# Side-chain substitutions in a minibinder against a bacterial cell surface protein

The target was a bacterial cell surface protein, or possibly one domain of it.

Target sequence: MSNVWDYDDFIFKGDELKGMTKQGKDKVKIDGLTDMVIPELTPDGLPVKSIGENAFYRRKLTSVVIPATVEYIGYDAFGVCNLTEVEIPDAVHTIDGFAFYRNKLKKVKLSKNVKTIAPSAFALNELENIDLPEGLEVIDTSSFYKNALTEVKIPSTVKKINMYAFLKNNIHSVDVPKTVKELHHAAFEPHTSVTLV

Starting binder, the first baseline: SYLEELKSMLKKLIDKILDEKKLKKVIKEISDLKKEVEEYLDSLDEDDEDYEEVKMAFRYADTAAFLIEIFEEGETPEDFKELAKSIAKMI

Here is the predicted structure of the unmutated complex.
Amino acid sequence: MSNVWDYDDFIFKGDELKGMTKQGKDKVKIDGLTDMVIPELTPDGLPVKSIGENAFYRRKLTSVVIPATVEYIGYDAFGVCNLTEVEIPDAVHTIDGFAFYRNKLKKVKLSKNVKTIAPSAFALNELENIDLPEGLEVIDTSSFYKNALTEVKIPSTVKKINMYAFLKNNIHSVDVPKTVKELHHAAFEPHTSVTLV
Amino acid sequence: SYLEELKSMLKKLIDKILDEKKLKKVIKEISDLKKEVEEYLDSLDEDDEDYEEVKMAFRYADTAAFLIEIFEEGETPEDFKELAKSIAKMI
């Protein structure tokens, strides 16, 4: 494994990555190393299971490899970065609010095991499409606000689509399964043609 | 602390929306506050003992500015009130 990044670049508490050490920060800021690979193990040999709240907030990362051990991505964890794409490993069951807020994401591969797209998790990005996983239940407030989506397929497992979830996209029509019990009237642009199927 | 002062200022501005319905003025005030905090943050060395606190303050200001901007996009009275209450709780 390349050792450009290692666990000495990060601050851990148990199996949670809390942020970056001065060494890690200098690699980004001074050395211009913006393509990060997060280690699979902590210094204590624990699998990294959580990326903590604001762990990389406002770090100028252009890409990140999230290890397959991760189960939780915290509030604002990658907020206001420069990420252009991300793959979220299937062990991840929770992406908290604002986790990828205000990046440059054109491509996201979501975990198959995510039940909720949390509030504003992907707001202010550049997504032209998104594959929502079967098993997804909630598309929460502003979760894809102001992207470049032209269409979206809503899985029949979805129960709730909340306020502004898809506002400020380019979606002209959408099929919403009748199994969606809570469809907020402002989930889409006012002129989006919504068909209950 | 700086963070607590910023949170108090943001809460007062959001409460003004609920009471006075002067949305555009409040949006500008929050945007200006965000800019001031960002300029202060940019003036600090990352090793400055205040840096992490001011970065957190910017995070709250940026979040408030974002939520207020999308609040205007909804443009119904009920949408405005619902979002403003959510923002106040997040701060």
């Amino acid at each position: 494994m390349s050792n450009v990044w290692d666990y000495d670049d990060f601050i851990f508490k148990g199996d949670e990555l809390k942020g970056m050490t001065k060494q890690g920060k200098d690699k980004v800021k001074i050395d211009g190393l913006t393509d990060m690979v997060i280690p699979e193990l902590t210094p204590d040999g624990l699998p990294v299971k959580s990326i903590g709240e604001n762990a990389f907030y406002r770090r100028k990362l252009t890409s990140v490899v999230i290890p397959a051990t991760v189960e939780y991505i915290g509030y604002d964890a990658f907020g206001v970065c420069n990420l252009t794409e991300v793959e979220i490993p299937d062990a991840v069951h929770t992406i908290d609010g604002f986790a990828f807020y205000r990046n440059k994401l054109k491509k996201v591969k979501l975990s198959k095991n995510v039940k909720t797209i949390a509030p504003s998790a992907f707001a202010l990005n550049e997504l032209e499409n998104i594959d929502l996983p079967e098993g997804l239940e909630v598309i929460d407030t502003s979760s894809f606000y102001k992207n470049a989506l032209t269409e979206v397929k809503i899985p029949s497992t979805v129960k709730k689509i909340n306020m502004y979830a898809f506002l400020k996209n380019n979606i002209h029509s959408v099929d919403v399964p009748k199994t969606v019990k809570e469809l907020h009237h402002a989930a889409f642009e006012p002129h989006t043609s919504v068909t209950l199927v | 602390s700086y963070l607590e002062e910023l949170k108090s200022m943001l809460k007062k501005l959001i409460d003004k929306i609920l009471d006075e319905k002067k949305l555009k003025k409040v949006i500008k005030e929050i945007s200006d506050l965000k800019k001031e905090v960002e300029e202060y943050l940019d003036s600090l060395d990352e090793d400055d003992e205040d840096y992490e606190e001011v970065k957190m303050a910017f995070r709250y200001a940026d979040t408030a500015a974002f939520l207020i901007e999308i609040f205007e996009e909804g443009e119904t009275p009920e949408d405005f009130k619902e979002l403003a209450k959510s923002i106040a709780k997040m701060i």

All structures and binding outcomes here were predicted by computer, and none was measured.

1. The complex with the binder bearing D62P and L83R was predicted to be far looser than with the baseline. Binder D62, in helix 3, had hydrogen-bonded to target Y101 and formed a salt bridge with target R102, while L83, in helix 4, had rested against target M163. The candidate could not be placed reliably on the target and was dropped. Proline may have distorted the helix, and arginine may have brought charge into a greasy contact.

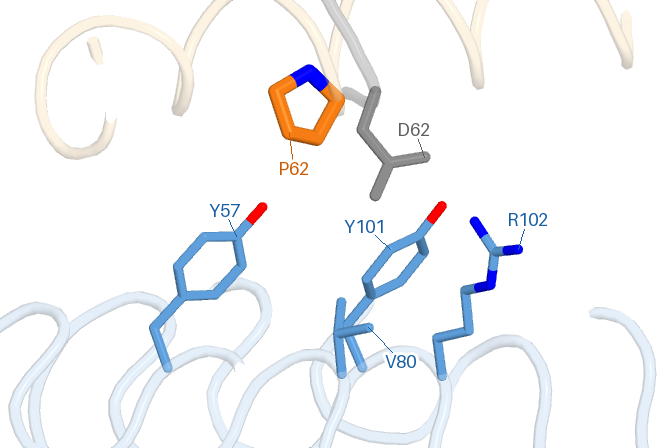
D62P beside target Y57, V80, Y101 and R102, with the old side chain gray, the new one orange and target residues blue. These views use one predicted model apiece and draw its polar contacts as dashes; some don't hold up in repeat predictions, and the text doesn't count them.

2. The R59E and D79S variant was expected to bind less tightly than the baseline and was set aside. Binder R59, in helix 3, had paired with target E53 and D76, and D79, in helix 4, had hydrogen-bonded to target H185. No dependable model of the new complex emerged, but a glutamate facing two acids would plausibly be repelled.

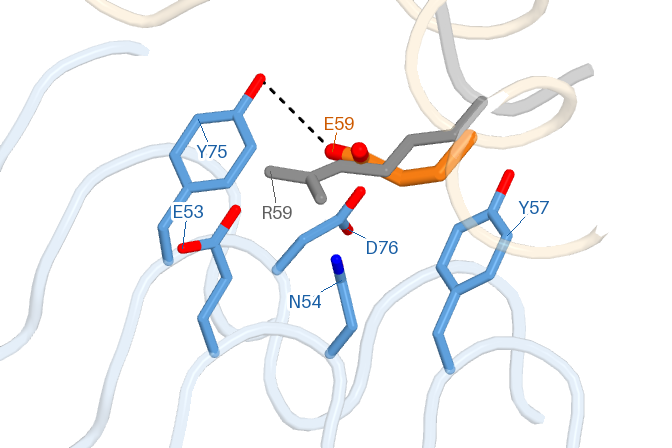
R59E with target E53, N54, Y57, Y75 and D76.

3. Introducing R59K and S86F raised predicted binding, and this candidate became the baseline. Lysine kept the salt bridges to target E53 and D76, adding a hydrogen bond to target N54 and contact with Y75. In helix 4, S86 had made no lasting contact, whereas phenylalanine reached target P119 and T141. Covering that surface with a ring probably helped, though either substitution could have supplied the gain.

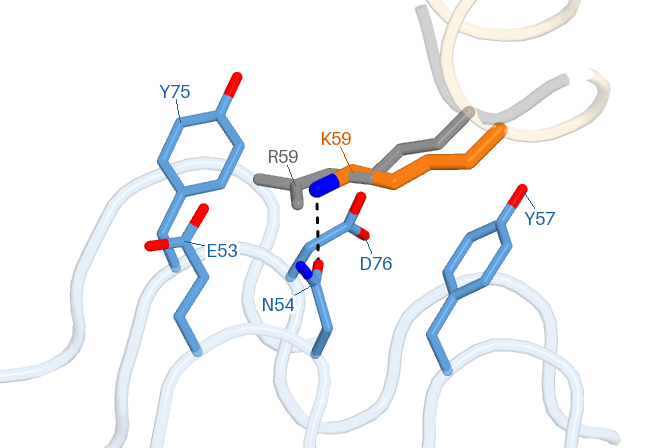
R59K with target E53, N54, Y57, Y75 and D76.

4. Against the baseline, F58Y with L83F was predicted to make a better binder, and both were carried forward. In helix 3, tyrosine lay against target R58 as phenylalanine had. Binder F83 retained leucine's contacts with target M163 and Y164 and extended to T141 and S142, suggesting that the larger side chain filled this patch more fully. Several salt bridges elsewhere also rearranged, so the cause remained uncertain.

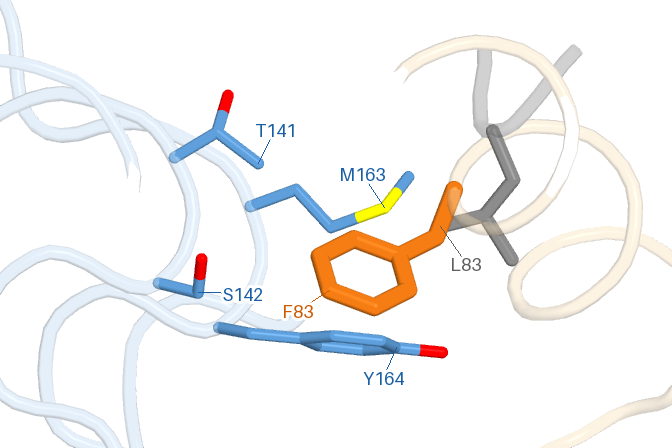
L83F among target T141, S142, M163 and Y164.

5. The takeaway for L41Y and E73D was that computed binding held about steady, so the baseline stayed. In helix 2, tyrosine took over leucine's contact with target R58. At the end of helix 3, aspartate preserved the hydrogen bond to target Y145 but lost the salt bridge to K146 and a backbone hydrogen bond to K168. Those links were apparently dispensable or offset, perhaps by a new hydrogen bond between binder Y51 and target R59.

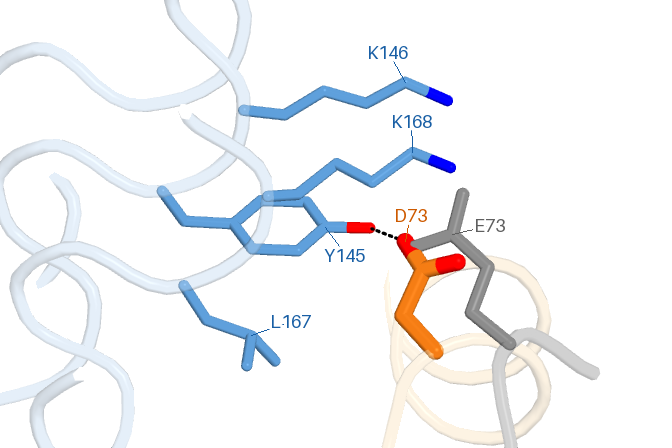
E73D near target Y145, K146, L167 and K168.

6. With L41E and K59T, modelled affinity decreased, and neither was kept. Binder E41 traded a nonpolar contact with target R58 for salt bridges to K25, R58 and R59, but binder E38 and E46 each lost one. Threonine still hydrogen-bonded to target N54, yet gave up target Y57 and the charge pairing with D76. The added acid may merely have competed with its neighbors, while threonine lacked lysine's reach and charge.

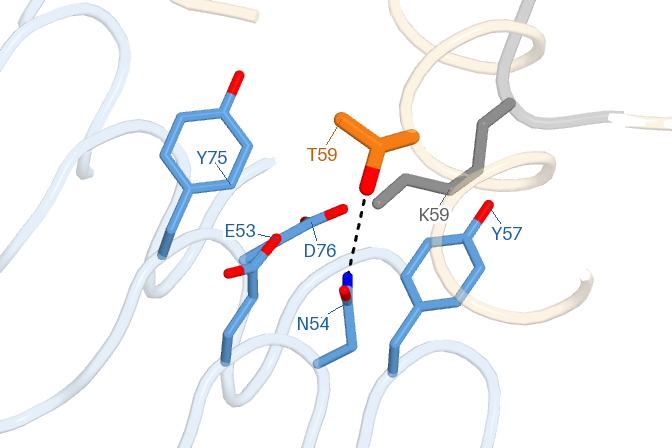
K59T with target E53, N54, Y57, Y75 and D76.

7. The complex carrying E69D and E73S was predicted to be about as tight as that of the baseline, which was retained. In helix 3, the shorter D69 maintained the salt bridge to target K146 and added a hydrogen bond to Y145. Binder S73 lost its own pairing with target K146 but still hydrogen-bonded to Y145. Smaller polar side chains seemed sufficient here.

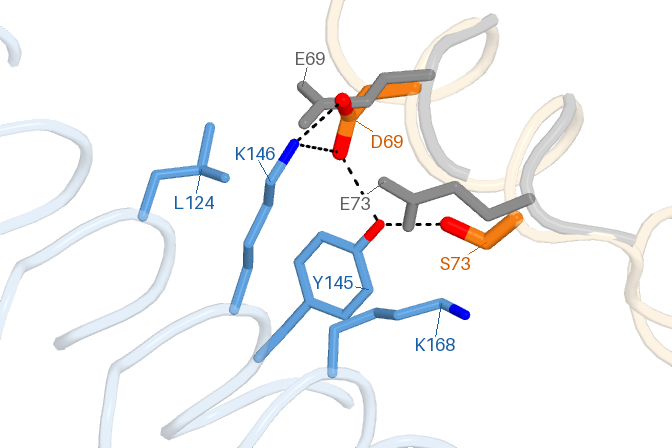
E69D and E73S near target L124, Y145, K146 and K168.

8. The K55L and F80K variant was expected to bind far more tightly and became the new baseline. In helix 3, K55 had touched target Y57, whereas leucine lay against both Y57 and R58. Removing a positive charge near target R58 and R59 plausibly eased repulsion while improving packing. In helix 4, F80 had only grazed target Y164, and lysine found no stable partner. The contacts pointed toward position 55, but no candidate separated the two substitutions.

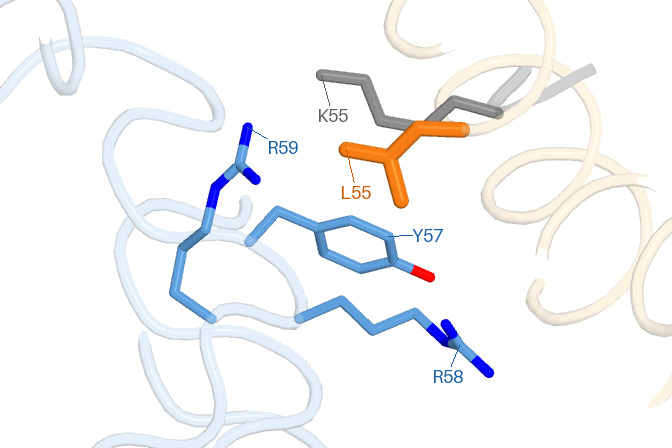
K55L beside target Y57, R58 and R59.

9. Introducing E46N and L55F lowered predicted binding, and the pair was discarded. Binder loop residue E46 had formed a salt bridge with target R59 and touched K29; asparagine instead met target K25 and hydrogen-bonded to D26. Phenylalanine added contact with target R59, but binder L41, D47 and K59 each lost an interaction. The missing charge, or a bulky ring shifting its neighbors, could have been responsible.

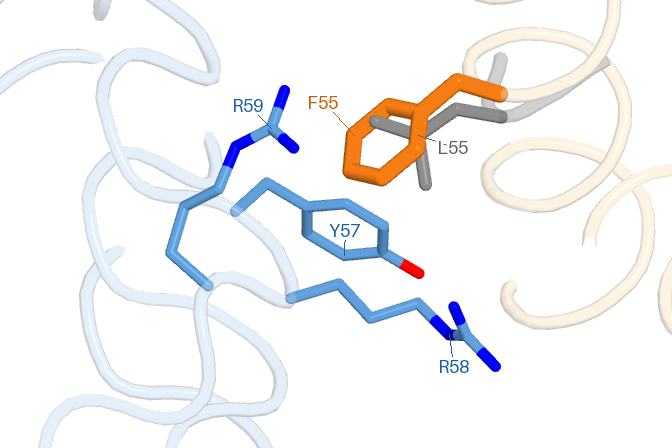
L55F beside target Y57, R58 and R59.

10. Against the baseline, D62P with E73K was predicted to make a far poorer binder and went no further. Its position on the target was too uncertain to read contacts from. Binder E73 had paired with target K168, so lysine probably met repulsion there. Proline again removed the acid that engaged target Y101 and R102, and its presence in two steep declines suggested that it suited this mid-helix position badly.

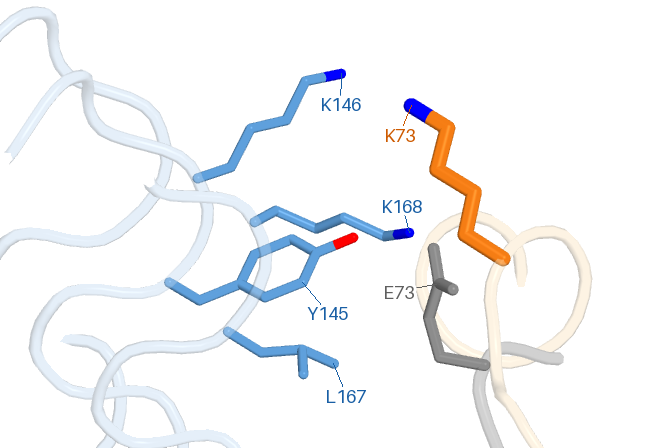
E73K near target Y145, K146, L167 and K168.

11. For K59H and D62K, the upshot was that computed binding deteriorated sharply, leaving the baseline in place. Histidine hydrogen-bonded to target D76 but lost lysine's links to E53 and N54. Binder K62 abandoned target Y101 and R102 for Y57 and a salt bridge with D76. That new pairing apparently could not replace the earlier arrangement, in which a base faced the target's acids and an acid faced its arginine.

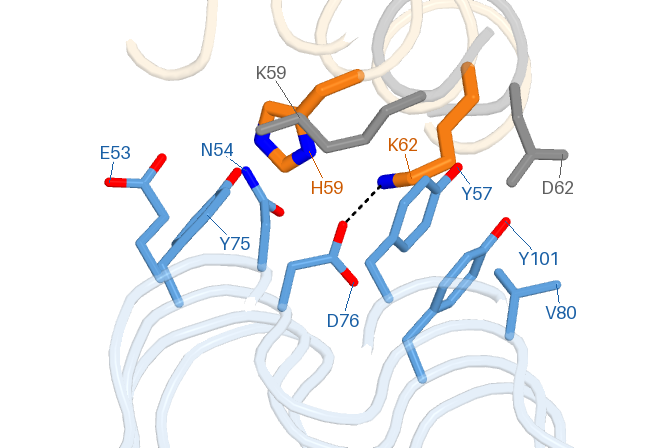
K59H and D62K with target E53, N54, Y57, Y75, D76, V80 and Y101.

12. With I70V and F86H, modelled affinity stayed roughly level, and the baseline was unchanged. In helix 3, valine reached target Y145 and Y164 just as isoleucine had. Histidine likewise preserved phenylalanine's contacts with target P119 and T141, suggesting that a more polar ring could cover the same surface.

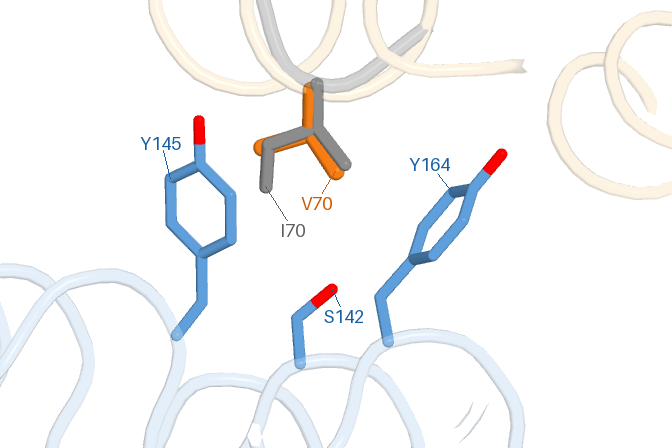
I70V beside target S142, Y145 and Y164.

13. The complex bearing F66Y and E75S was predicted to differ little in strength from the baseline, and neither was adopted. In helix 3, tyrosine kept phenylalanine's place among target F98, Y101, A123, L124 and Y145 and added a hydrogen bond to S120. Binder loop position 75 lost target P190, and binder L67 lost target F98. An extra hydrogen bond need not help, since its partners must first give up bonds to water.

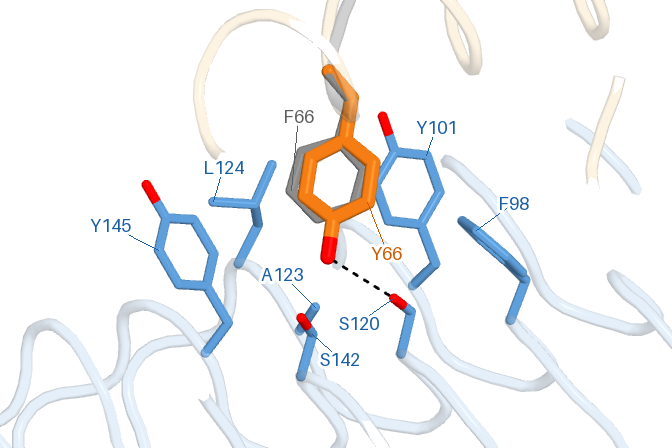
F66Y among target F98, Y101, S120, A123, L124, S142 and Y145.

14. The K34F and F86Q variant was expected to bind far less tightly than the baseline and was dropped. In helix 2, phenylalanine removed a positive charge near target R102 but made no lasting contact. Glutamine hydrogen-bonded to target T141 while losing P119, and binder E38 and K59 lost their salt bridges. Because histidine had been tolerated at position 86, loss of the ring was a plausible cause, although K34F could have contributed.

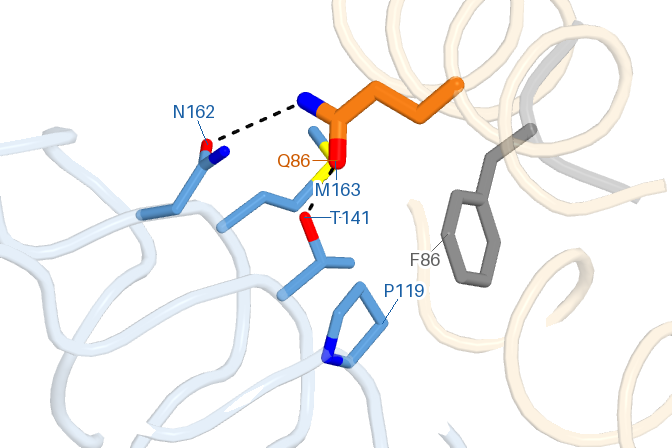
F86Q near target P119, T141, N162 and M163.

15. Introducing D62W and E75M reduced predicted binding, so the baseline stood. Tryptophan leaned against target R102 without aspartate's salt bridge or its hydrogen bond to target Y101. Methionine lost the loop's contact with target P190. That contact had disappeared without evident cost in candidate 13, making position 62 the likelier source of the decline.

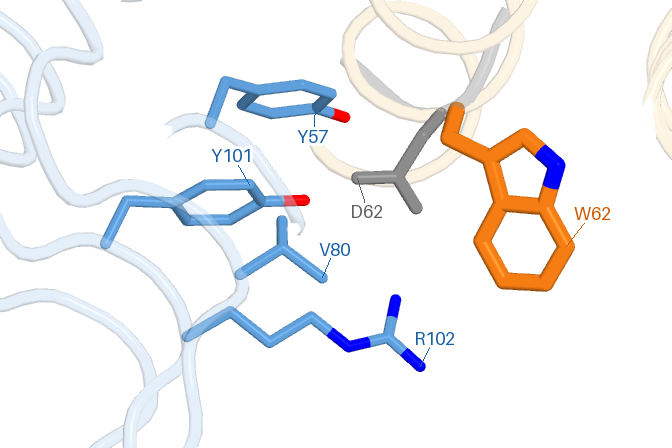
D62W beside target Y57, V80, Y101 and R102.

16. Against the baseline, D42I with E75S was predicted to leave binding essentially unchanged, and the pair was not kept. Isoleucine removed a salt bridge from helix 2 to target R58, and serine again let go of target P190. Binder E38 still paired with that arginine, which may have made D42 redundant.

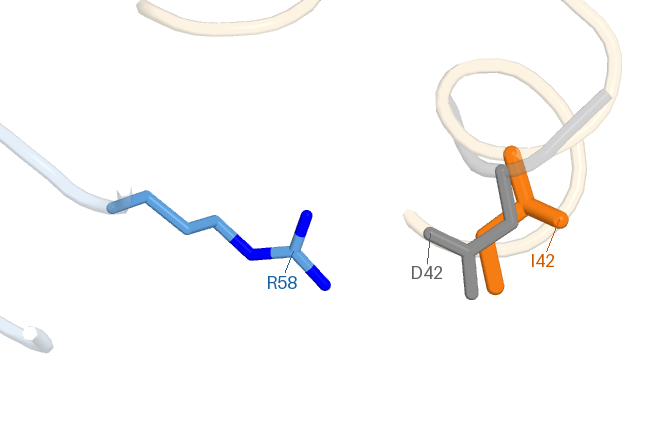
D42I beside target R58.

17. The takeaway for L67F and E75D was that computed binding remained about the same, so the baseline stayed. In helix 3, phenylalanine met target F98 as leucine had, while the shorter acid at position 75 only brushed target P190. Binder F66 gained contact with target S120, but these changes seemed to bring no net benefit.

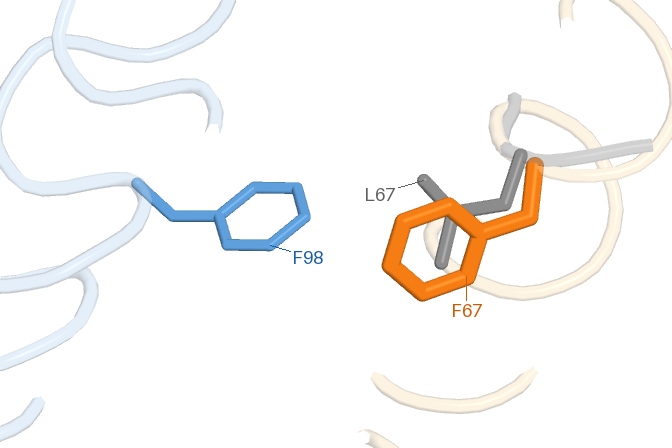
L67F beside target F98.

The best design overall was candidate 8, which carried K55L, F58Y, R59K, F80K, L83F and S86F. Its interface was modelled with confidence, and it was predicted to bind far better than the starting binder.

Final sequence: SYLEELKSMLKKLIDKILDEKKLKKVIKEISDLKKEVEEYLDSLDEDDEDYEEVLMAYKYADTAAFLIEIFEEGETPEDKKEFAKFIAKMI

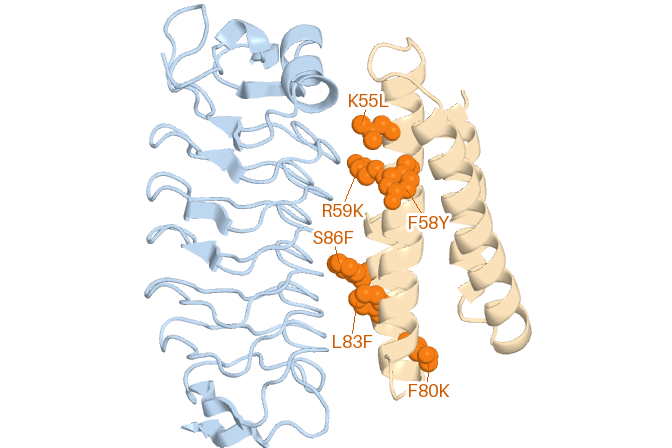
The whole final complex, with the target pale blue, the binder pale orange and side chains that differ from the start as orange spheres.

Taken together, the predictions favored an interface carried by binder helix 3, with charges matched to the target. That meant lysine at 59, facing target E53, N54 and D76, and aspartate at 62, facing target Y101 and R102. Around them, the favored binder had leucine at 55 and tyrosine at 58 against target Y57 and R58, an aromatic ring at 66 among target F98, Y101 and Y145, and a branched nonpolar residue at 70. On helix 4, the predictions favored phenylalanine at 83 against target M163 and Y164, and a ring at 86 over target P119 and T141. Since substitutions came in pairs, these individual preferences remained inferences.

Binder positions 42, 67, 69, 73 and 75 each accepted some change with little predicted effect. The models disfavored candidates with proline, lysine or tryptophan at 62, with glutamate, threonine or histidine at 59, or with glutamine at 86. Arginine at 83 and lysine at 73 were also suspect, though each appeared only alongside D62P. Added salt bridges or hydrogen bonds brought no predicted gain in candidates that gave up the charge pairing at 59 or 62 or the ring at 86.